The target is dephospho-CoA kinase from an Oscillospiraceae bacterium.

Target sequence: MKPNKVRKMAMKIIGVTGGTGAGKSVLCDELKKCGATVIDCDYISRQVTKSRGAAFREIVEAFGEGILAADGELDRKALAAIVFNNEQKLELLNEITHKHIFAEMQKQLDGCTSYVVVMDVPLLFKPDFPFKCDLTVAVLADPELRLKRIMNRDDISKDAALERMKNQMSDAEYKELADICFENDGNPESIREFAENLCKN

Starting minibinder sequence: MSLEEAKKEFEEGVRRFFREVMDDYGLSEKQKNEILEKVKKVKTKKELEELYDELISLADPAIFSGFGQDDILKIRRLLKEIS

Structure prediction before any mutation:
């Protein structure tokens, strides 16, 4: 009998996504309290692109030493000026970084012994995302809370805020892509209960 | 598209970029508002292109994140469509 080289028997992989500010991190914190291991894509991307990170040499080879800051780390402003004016070079940077991000995610998954593993990724529904999740969860903010947040952040009328909500991914789009959409109403008990149910089932 | 149409789309792209990135990566409401005020004063395509260069000087948080790149690229493509 050949064990699953990536997953131990009975391991459950949950992919979590949602827009910035939707409460994804709060859900992930509650899942940790239930014993889940969280693989944090944003943290990994920062680590693989540091000077000691796995992506660093390949980035410098592709873009030249002119993108190095005085401290030897990547000059993010210099990189931004290149890639946001050349779509082909942005694709190259993304290919390099995604390769190393996904390799690190695989390494963490291989070393994980938890029954539940959470992948906290903005890239969850991208076509090049290589991991098969048993369950996908999109965290949505309550529409009234999102409306109030937009009005306050941008100092605009309700009508203007509603127009801007039309320009973001809709709840219907998340429902088409994710297995579950969790509506974050700001109540800590709701989030805790949802997390406990995910870990139990 | 016309310059006035492009300015409206540029403004919306800037608002979306800052909303998606500002809370996590240290960009400020002041920086957003300075760009938006400058958009209102743009009278030529070249002035809007120069403002794009100013925007991307603030966009280093978007390089490695999963957020903000699409917003910046949409603005870049928009500039190419101004007649």
């Amino acid at each position: 009998m050949k064990p699953n080289k990536v997953r131990k028997m009975a391991m459950k992989i949950i992919g979590v996504t949602g827009g910035t500010g939707a409460g994804k991190s709060v859900l992930c914190d509650e899942l940790k309290k239930c014993g889940a291991t969280v693989i944090d894509c944003d943290y990994i991307s920062r680590q693989v692109t540091k000077s000691r990170g796995a992506a660093f040499r390949e980035i410098v080879e592709a873009f030249g030493e002119g993108i190095l800051a005085a401290d030897g780390e990547l000059d993010r402003k210099a990189l931004a000026a290149i890639v946001f004016n050349n779509e082909q070079k942005l694709e190259l940077l993304n290919e390099i970084t995604h390769k190393h991000i996904f390799a690190e995610m695989q390494k963490q998954l291989d070393g994980c012994t938890s029954y539940v593993v959470v992948m906290d990724v903005p890239l969850l529904f991208k076509p090049d995302f290589p991991f098969k999740c048993d369950l996908t969860v999109a965290v949505l903010a309550d529409p009234e809370l999102r409306l109030k947040r937009i009005m306050n952040r941008d100092d605009i009328s309700k009508d203007a805020a509603l127009e801007r909500m039309k320009n973001q991914m809709s709840d219907a789009e998340y429902k088409e892509l994710a297995d579950i959409c969790f509506e974050n109403d700001g109540n800590p008990e709701s989030i805790r209960e949802f997390a406990e149910n995910l870990c139990k089932n | 598209m016309s310059l006035e149409e492009a300015k409206k789309e540029f403004e919306e792209g800037v608002r979306r970029f800052f909303r998606e990135v500002m809370d996590d990566y240290g960009l400020s409401e002041k920086q957003k508002n300075e760009i938006l005020e400058k958009v209102k004063k743009v009278k030529t395509k070249k002035e809007l292109e120069e403002l794009y260069d100013e925007l991307i000087s603030l966009a280093d948080p978007a390089i490695f994140s999963g957020f903000g790149q699409d917003d910046i690229l949409k603005i870049r493509r928009l500039l190419k469509e101004i007649s």

All structures and binding effects described here are predicted by computation, not measured.

## Mutant 1: R16H

R16, in the binder's first helix, only grazes target N167. Replacing it with histidine leaves computed binding about unchanged, and the starting design remains the reference. H16 lies loosely against target M169 and S170. The pose shifts, with binder P61 replacing I63 against target L79 and A80, and binder D60 forming a salt bridge with target R76. Neither side chain at position 16 makes much contact, which probably explains the tolerance.

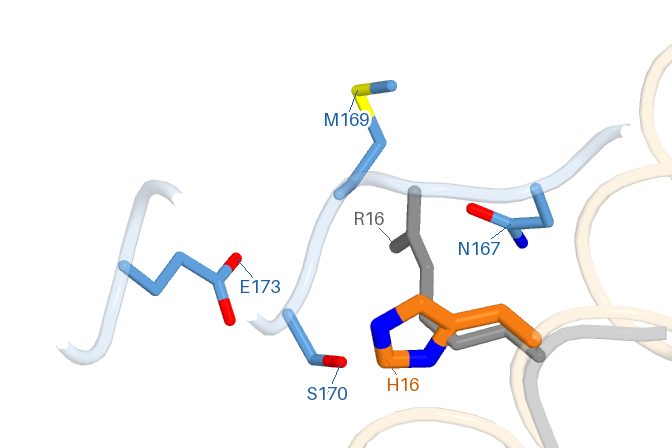
R16H near target N167, M169 and S170, with the old side chain in gray, the new one in orange and target residues in blue. Each close-up shows one of several predicted models, with close polar atoms joined by dashes; the text follows the consensus of the predictions, so the two can differ.

## Mutant 2: Y52K, Q69R, R76L

Binder Y52, in helix 3, hydrogen-bonds to the backbone of target F84. In helix 4, Q69 packs against target F84 and L90 and hydrogen-bonds to N94, while binder R76 brushes target F84 and N85. The mutant is strongly disfavored by the calculation and has no reliable pose. Placing charges beside the hydrophobic F84 patch may be costly, but the substitutions cannot be judged separately.

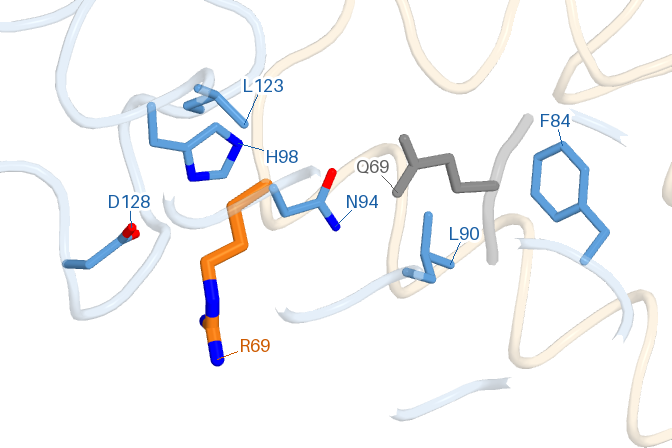
Q69R, overlaid on the reference pose, near target F84, L90 and N94.

## Mutant 3: D24N, Y25H, I72Y

In helix 1, binder D24 rests on target T20, and Y25 lightly touches target D42. I72, in helix 4, packs against target F84. Computed binding goes down. N24 makes a backbone hydrogen bond to target R46, H25 has no stable partner, and Y72 still meets F84. The pose moves, and binder E20 loses its backbone hydrogen bond to target T20. These contacts do not single out a cause.

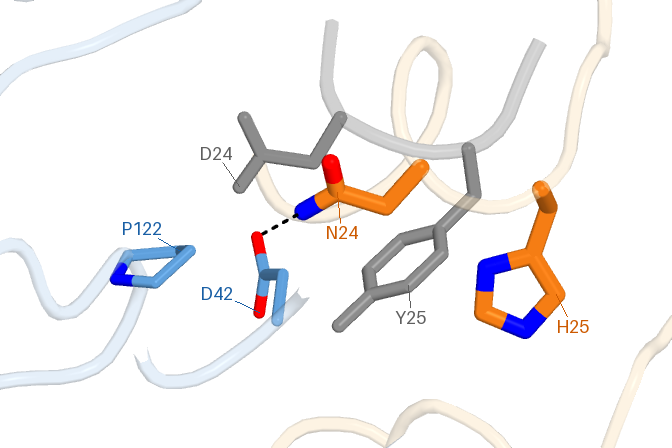
D24N and Y25H near target D42 and P122.

## Mutant 4: R16K, R19G, D53Q

Binder R16 and R19 in helix 1, and D53 in helix 3, make only glancing contact with target N167, Q168 and N85, respectively. The mutant is predicted to bind more tightly and becomes the reference. K16 packs against N167, G19 forms a backbone hydrogen bond to Q168, and Q53 hydrogen-bonds to N85. Glycine may let the helix approach more closely, and glutamine reaches farther than aspartate, though neither effect is isolated. Binder D60 and P61 also engage the target as in mutant 1, where that shift brought no gain.

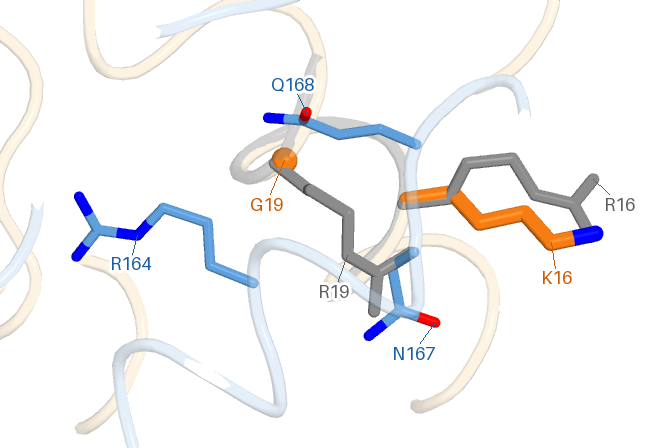
R19G and R16K near target R164, N167 and Q168.

## Mutant 5: D23M, K32R, R77D

All three original residues form salt bridges: binder D23 (helix 1) with target R153 and R164, K32 (helix 2) with target E163, and R77 (helix 4) with target E87. D23 also lies near the like-charged target D154. The calculation disfavors this mutant. R32 keeps its bridge, but M23 only skims D154 and R164, and D77 has no lasting contact. The lost charge pairs are a plausible cause, with their shares unresolved.

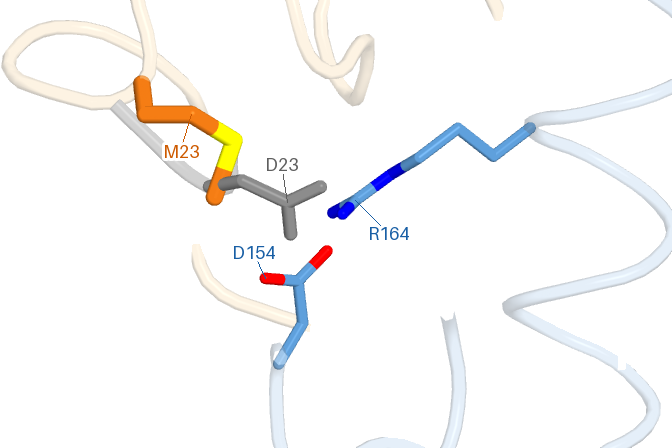
D23M near target D154 and R164.

## Mutant 6: I56V

Binder I56, in helix 3, packs against target F84. With valine, computed binding is essentially the same, and the reference stands. V56 touches target A80 as well as F84, while a shift in pose takes binder P61 off target L79, A80 and V83. Either branched hydrophobic side chain appears able to cover F84.

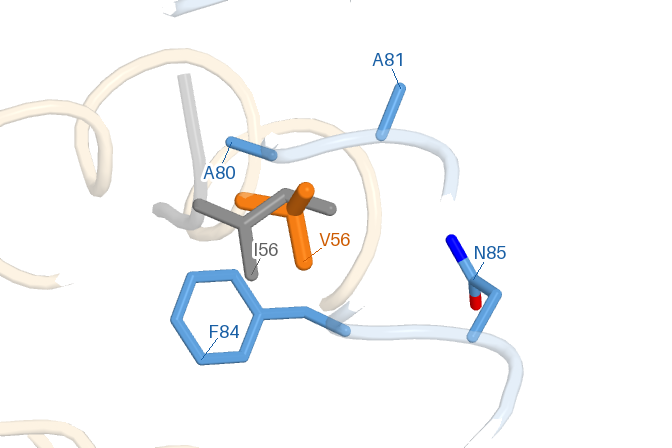
I56V near target A80, A81, F84 and N85.

## Mutant 7: P61A

P61, in the binder loop between helices 3 and 4, contacts target L79, A80, V83, F84 and L93. The calculation shows no clear preference between proline and alanine, so proline stays. A61 makes no persistent contact, but the binder resettles with S57 and D60 engaging target K77. These new interactions may offset the lost packing.

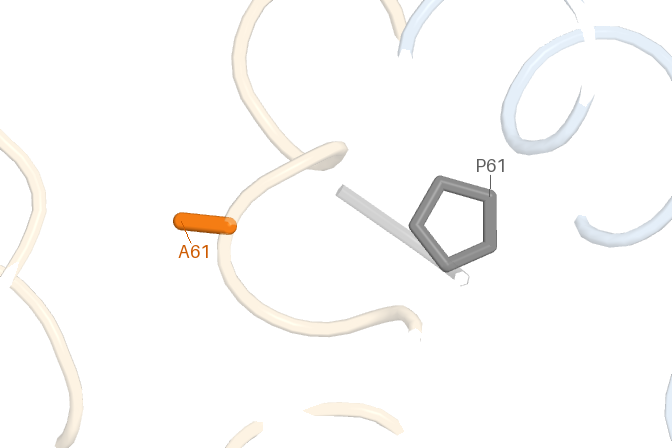
P61A, with no target residue close enough to be drawn.

## Mutant 8: E29T, Y52W, Q69M

Binder E29, in helix 2, sits near the like-charged target E163. Y52 hydrogen-bonds to the target F84 backbone, and Q69 to target N94 beside F84 and L90. Computed binding falls sharply, and the complex cannot be modelled with confidence. As in mutant 2, both Y52 and Q69 are replaced, suggesting that at least one of them matters.

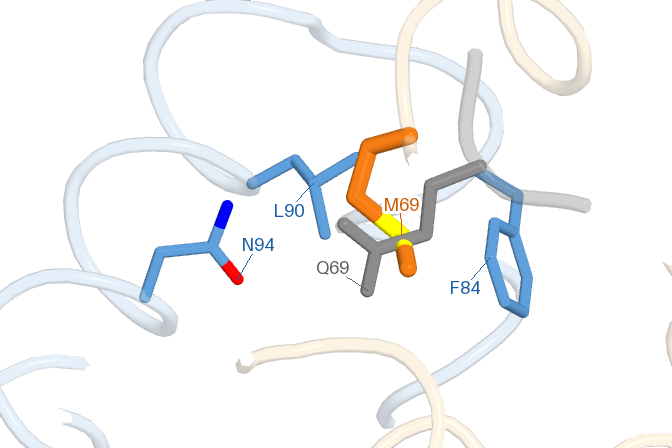
Q69M near target F84, L90 and N94.

## Mutant 9: R77H

This substitution alters only the binder arginine that forms a salt bridge with target E87. The mutant is predicted to bind more weakly. H77 still packs against E87 and hydrogen-bonds to it, but histidine is shorter and mostly uncharged. The lost bridge may contribute, although the pose also shifts and binder P61 leaves target V83 and L93, so the cause need not be local.

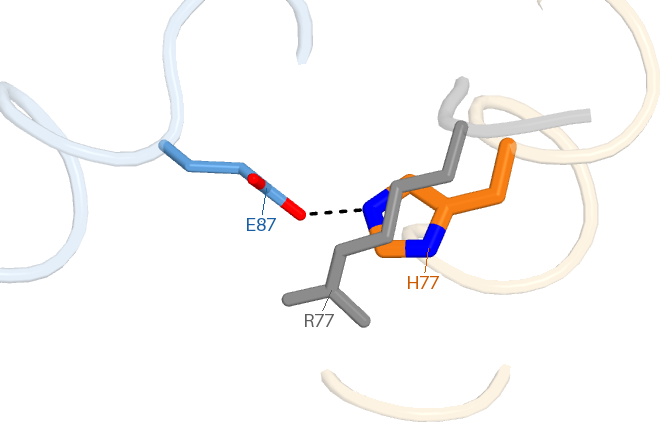
R77H beside target E87.

## Mutant 10: G19L, D60Q, F64S

Binder G19 makes a backbone hydrogen bond to target Q168, and D60, at the end of helix 3, pairs with target R76. In this reference, loop residue F64 packs among target C41, H98, I101, F102 and L123, with a backbone hydrogen bond to S45. The combination is heavily disfavored by the calculation and yields no dependable pose. Serine probably cannot replace the ring's hydrophobic packing, and leucine may crowd Q168.

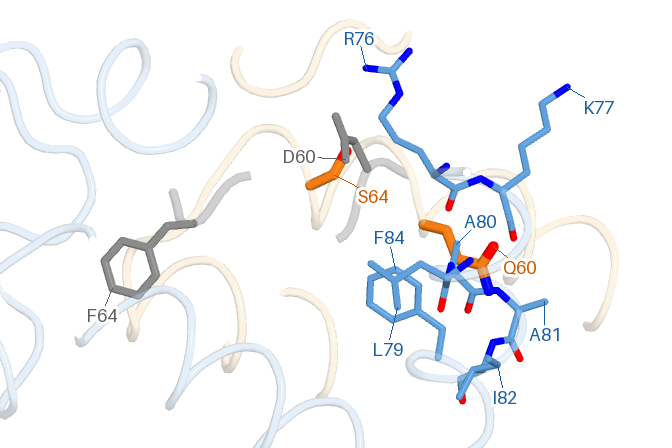
F64S and D60Q, overlaid on the reference pose, near target R76, K77, L79, A80 and F84.

## Mutant 11: Q53Y, A59R, R77H

Binder Q53 hydrogen-bonds to target N85, A59 in helix 3 lies against target F84, and R77 pairs with target E87. The prediction is for much weaker binding, with the binder's placement uncertain. R77H was already disfavored alone. The larger drop here may reflect bulky side chains crowding F84 and N85.

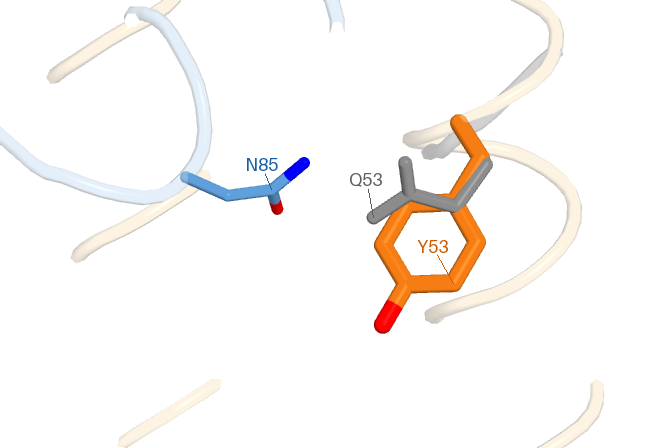
Q53Y, overlaid on the reference pose, beside target N85.

## Mutant 12: D60A

Binder D60 packs against target R76 and forms a salt bridge with it. Alanine is favored by the calculation, and this mutant becomes the reference. A60 packs against target R76 and K77. In the shifted pose, binder P61 gives up target L79 and A80 for a backbone hydrogen bond to R76, and binder I63 settles on target R76 and L79. A small side chain may seat the loop better, outweighing the loss of a salt bridge.

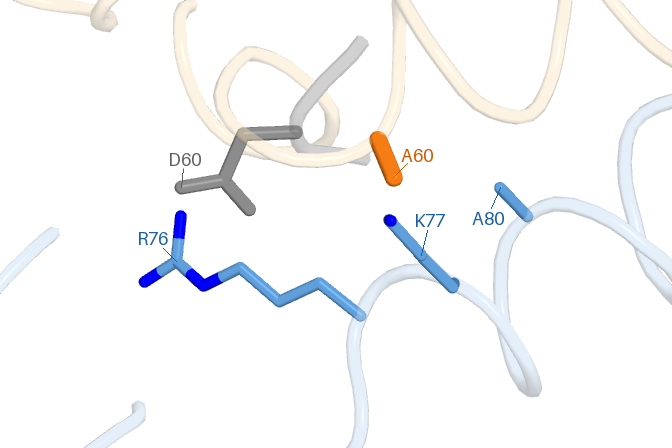
D60A near target R76, K77 and A80.

## Mutant 13: S57W, A60Q, F64Q

Binder S57, in helix 3, grazes target K77, and A60 contacts target R76 and K77. F64 now occupies a largely hydrophobic pocket formed by target T49, I59, L74, R76, L79, L93 and T97. Computed binding drops steeply, and no credible pose emerges. A polar amide probably suits that pocket poorly, while added bulk at 57 and 60 could also interfere.

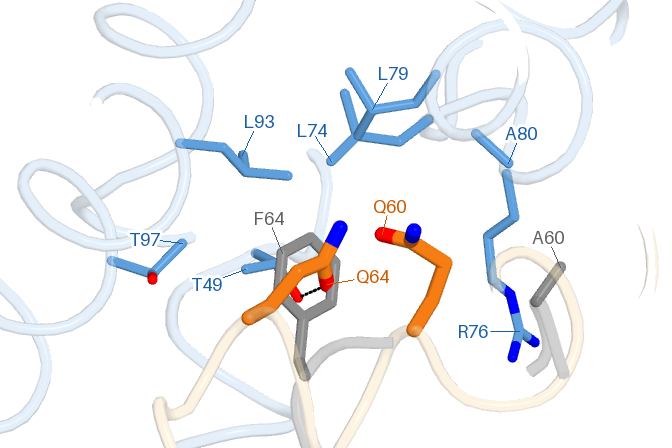
F64Q and A60Q near target T49, L74, R76, L79, L93 and T97.

## Mutant 14: G19E, F64S, Q69M

Binder G19 has its backbone hydrogen bond to target Q168, F64 fills the pocket around target L79 and L93, and Q69 contacts target F84, L90 and N94. The mutant is predicted to bind far more weakly. In an altered pose, E19 hydrogen-bonds to target Y174, and S64 contacts only target R76. M69 packs against target L90, L93 and N94 but loses the hydrogen bond. The vacated pocket is a likely cause, consistent with mutants 10 and 13, although F64 is never changed alone.

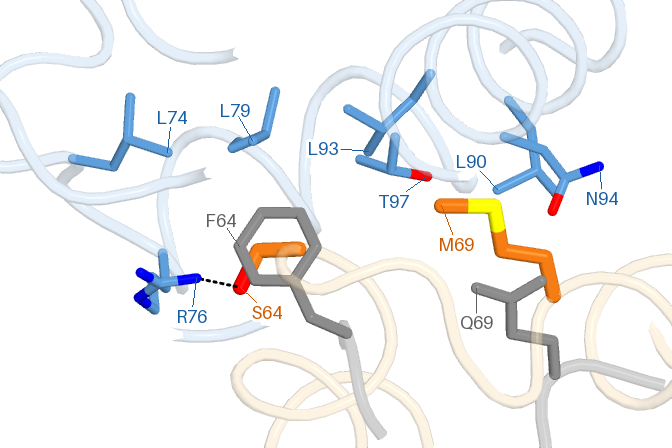
F64S and Q69M near target L74, R76, L79, L90, L93 and N94.

## Mutant 15: L58V

Binder L58, in helix 3, has no regular contact with the target. Valine makes little difference to computed binding and is not carried forward. V58 likewise stays off the interface, which probably explains the result, although binder F64 loses its contacts with target S45 and L79.

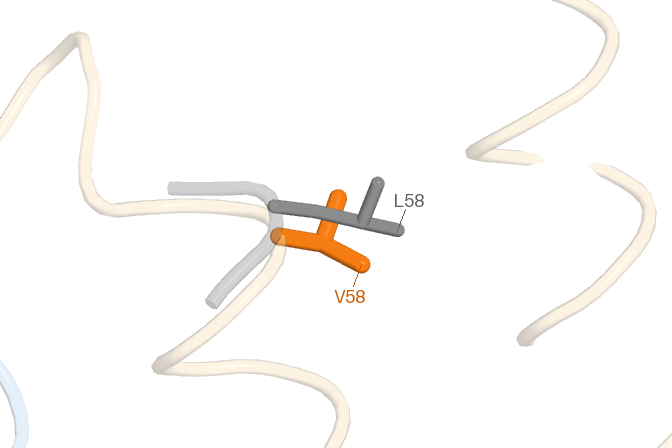
L58V, with no target residue within drawing range.

## Mutant 16: E20K, K32R, R77E

Binder E20, in helix 1, brushes target N167, while K32 and R77 form salt bridges with target E163 and E87, respectively. Computed binding holds roughly level, and the reference is retained. K20 packs against N167, R32 preserves its bridge, and E77 puts a negative charge beside E87. New contacts from binder M22 and D24 to target R164 may compensate, even as binder D23 loses its bridge there. Despite mutant 9, the E87 bridge thus seems dispensable in some settings.

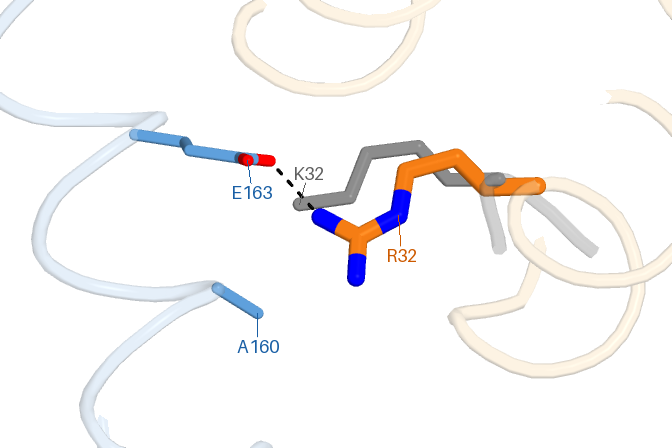
K32R near target A160 and E163.

## Mutant 17: M22Q, D24R, R76F

Binder M22 and D24, in helix 1, lack consistent target contacts in the reference. Binder R76 packs against target N85 and hydrogen-bonds to its backbone. Computed binding goes up, making this mutant the reference. Q22 packs against target R164, and F76 lies across target N85 and E87. R24 sits near the like-charged target K24, which would not be expected to help. Added packing at both ends of the interface may explain the gain, but no substitution can be credited individually.

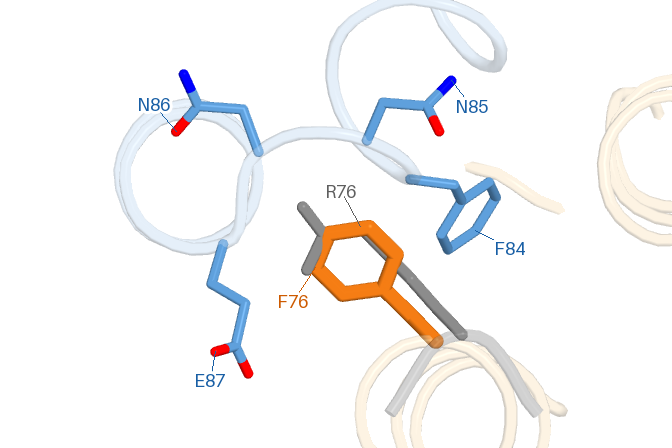
Binder R76F near target F84, N85, N86 and E87.

## Mutant 18: D23S, A60K, P61N

Binder D23 hydrogen-bonds to target T20 and forms salt bridges with target R153 and R164. A60 rests against target R76 and K77, and P61 makes a backbone hydrogen bond to that arginine. The calculation strongly disfavors the mutant and leaves its pose unresolved. Serine removes the charge that pairs with the arginines, and lysine brings bulk and positive charge to an already basic patch. Either could contribute, as could a more flexible loop.

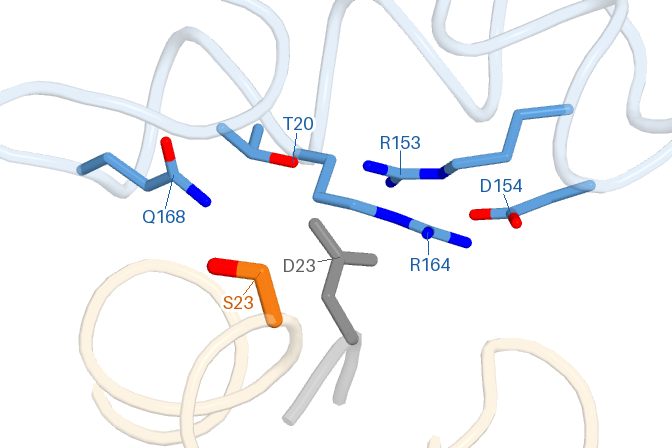
D23S, overlaid on the reference pose, near target T20, R153, D154 and R164.

## Final design and target preferences

Mutant 17 is the best design overall, carrying R16K, R19G, M22Q, D24R, D53Q, D60A and R76F. It is predicted to bind far more tightly than the starting design, with a confidently modelled interface.

Final sequence: MSLEEAKKEFEEGVRKFFGEVQDRYGLSEKQKNEILEKVKKVKTKKELEELYQELISLAAPAIFSGFGQDDILKIFRLLKEIS

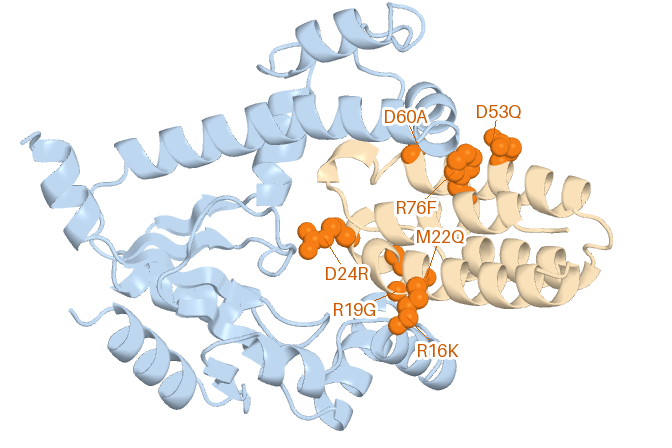
The final complex, with the target in pale blue, the binder in pale orange and side chains that differ from the start as orange spheres.

The predictions favor a hydrophobic core to the interface. Binder F64 and I63 pack against the target surface around L79 and L93, while binder Y52, I56, Q69 and I72 surround target F84. Valine serves as well as isoleucine at 56. Y52 and Q69 also supply hydrogen bonds, and binder Q53 and F76 extend coverage to target N85.

Around this core, the predictions favor alanine at binder position 60, against target R76 and K77, and arginine over histidine at 77, opposite target E87. The favored designs also keep glycine at binder position 19 near target Q168, aspartate at 23 facing target R153 and R164, and a basic residue at 32 facing target E163. Binder positions 16, 58 and 61 tolerate the single substitutions tried.

The changes to avoid are polar residues at binder position 64, larger side chains at 19 and 60, loss of the charge at 23, and joint replacement of Y52 and Q69. These warnings come from combined substitutions, so they are less certain than the isolated preferences for A60 and R77.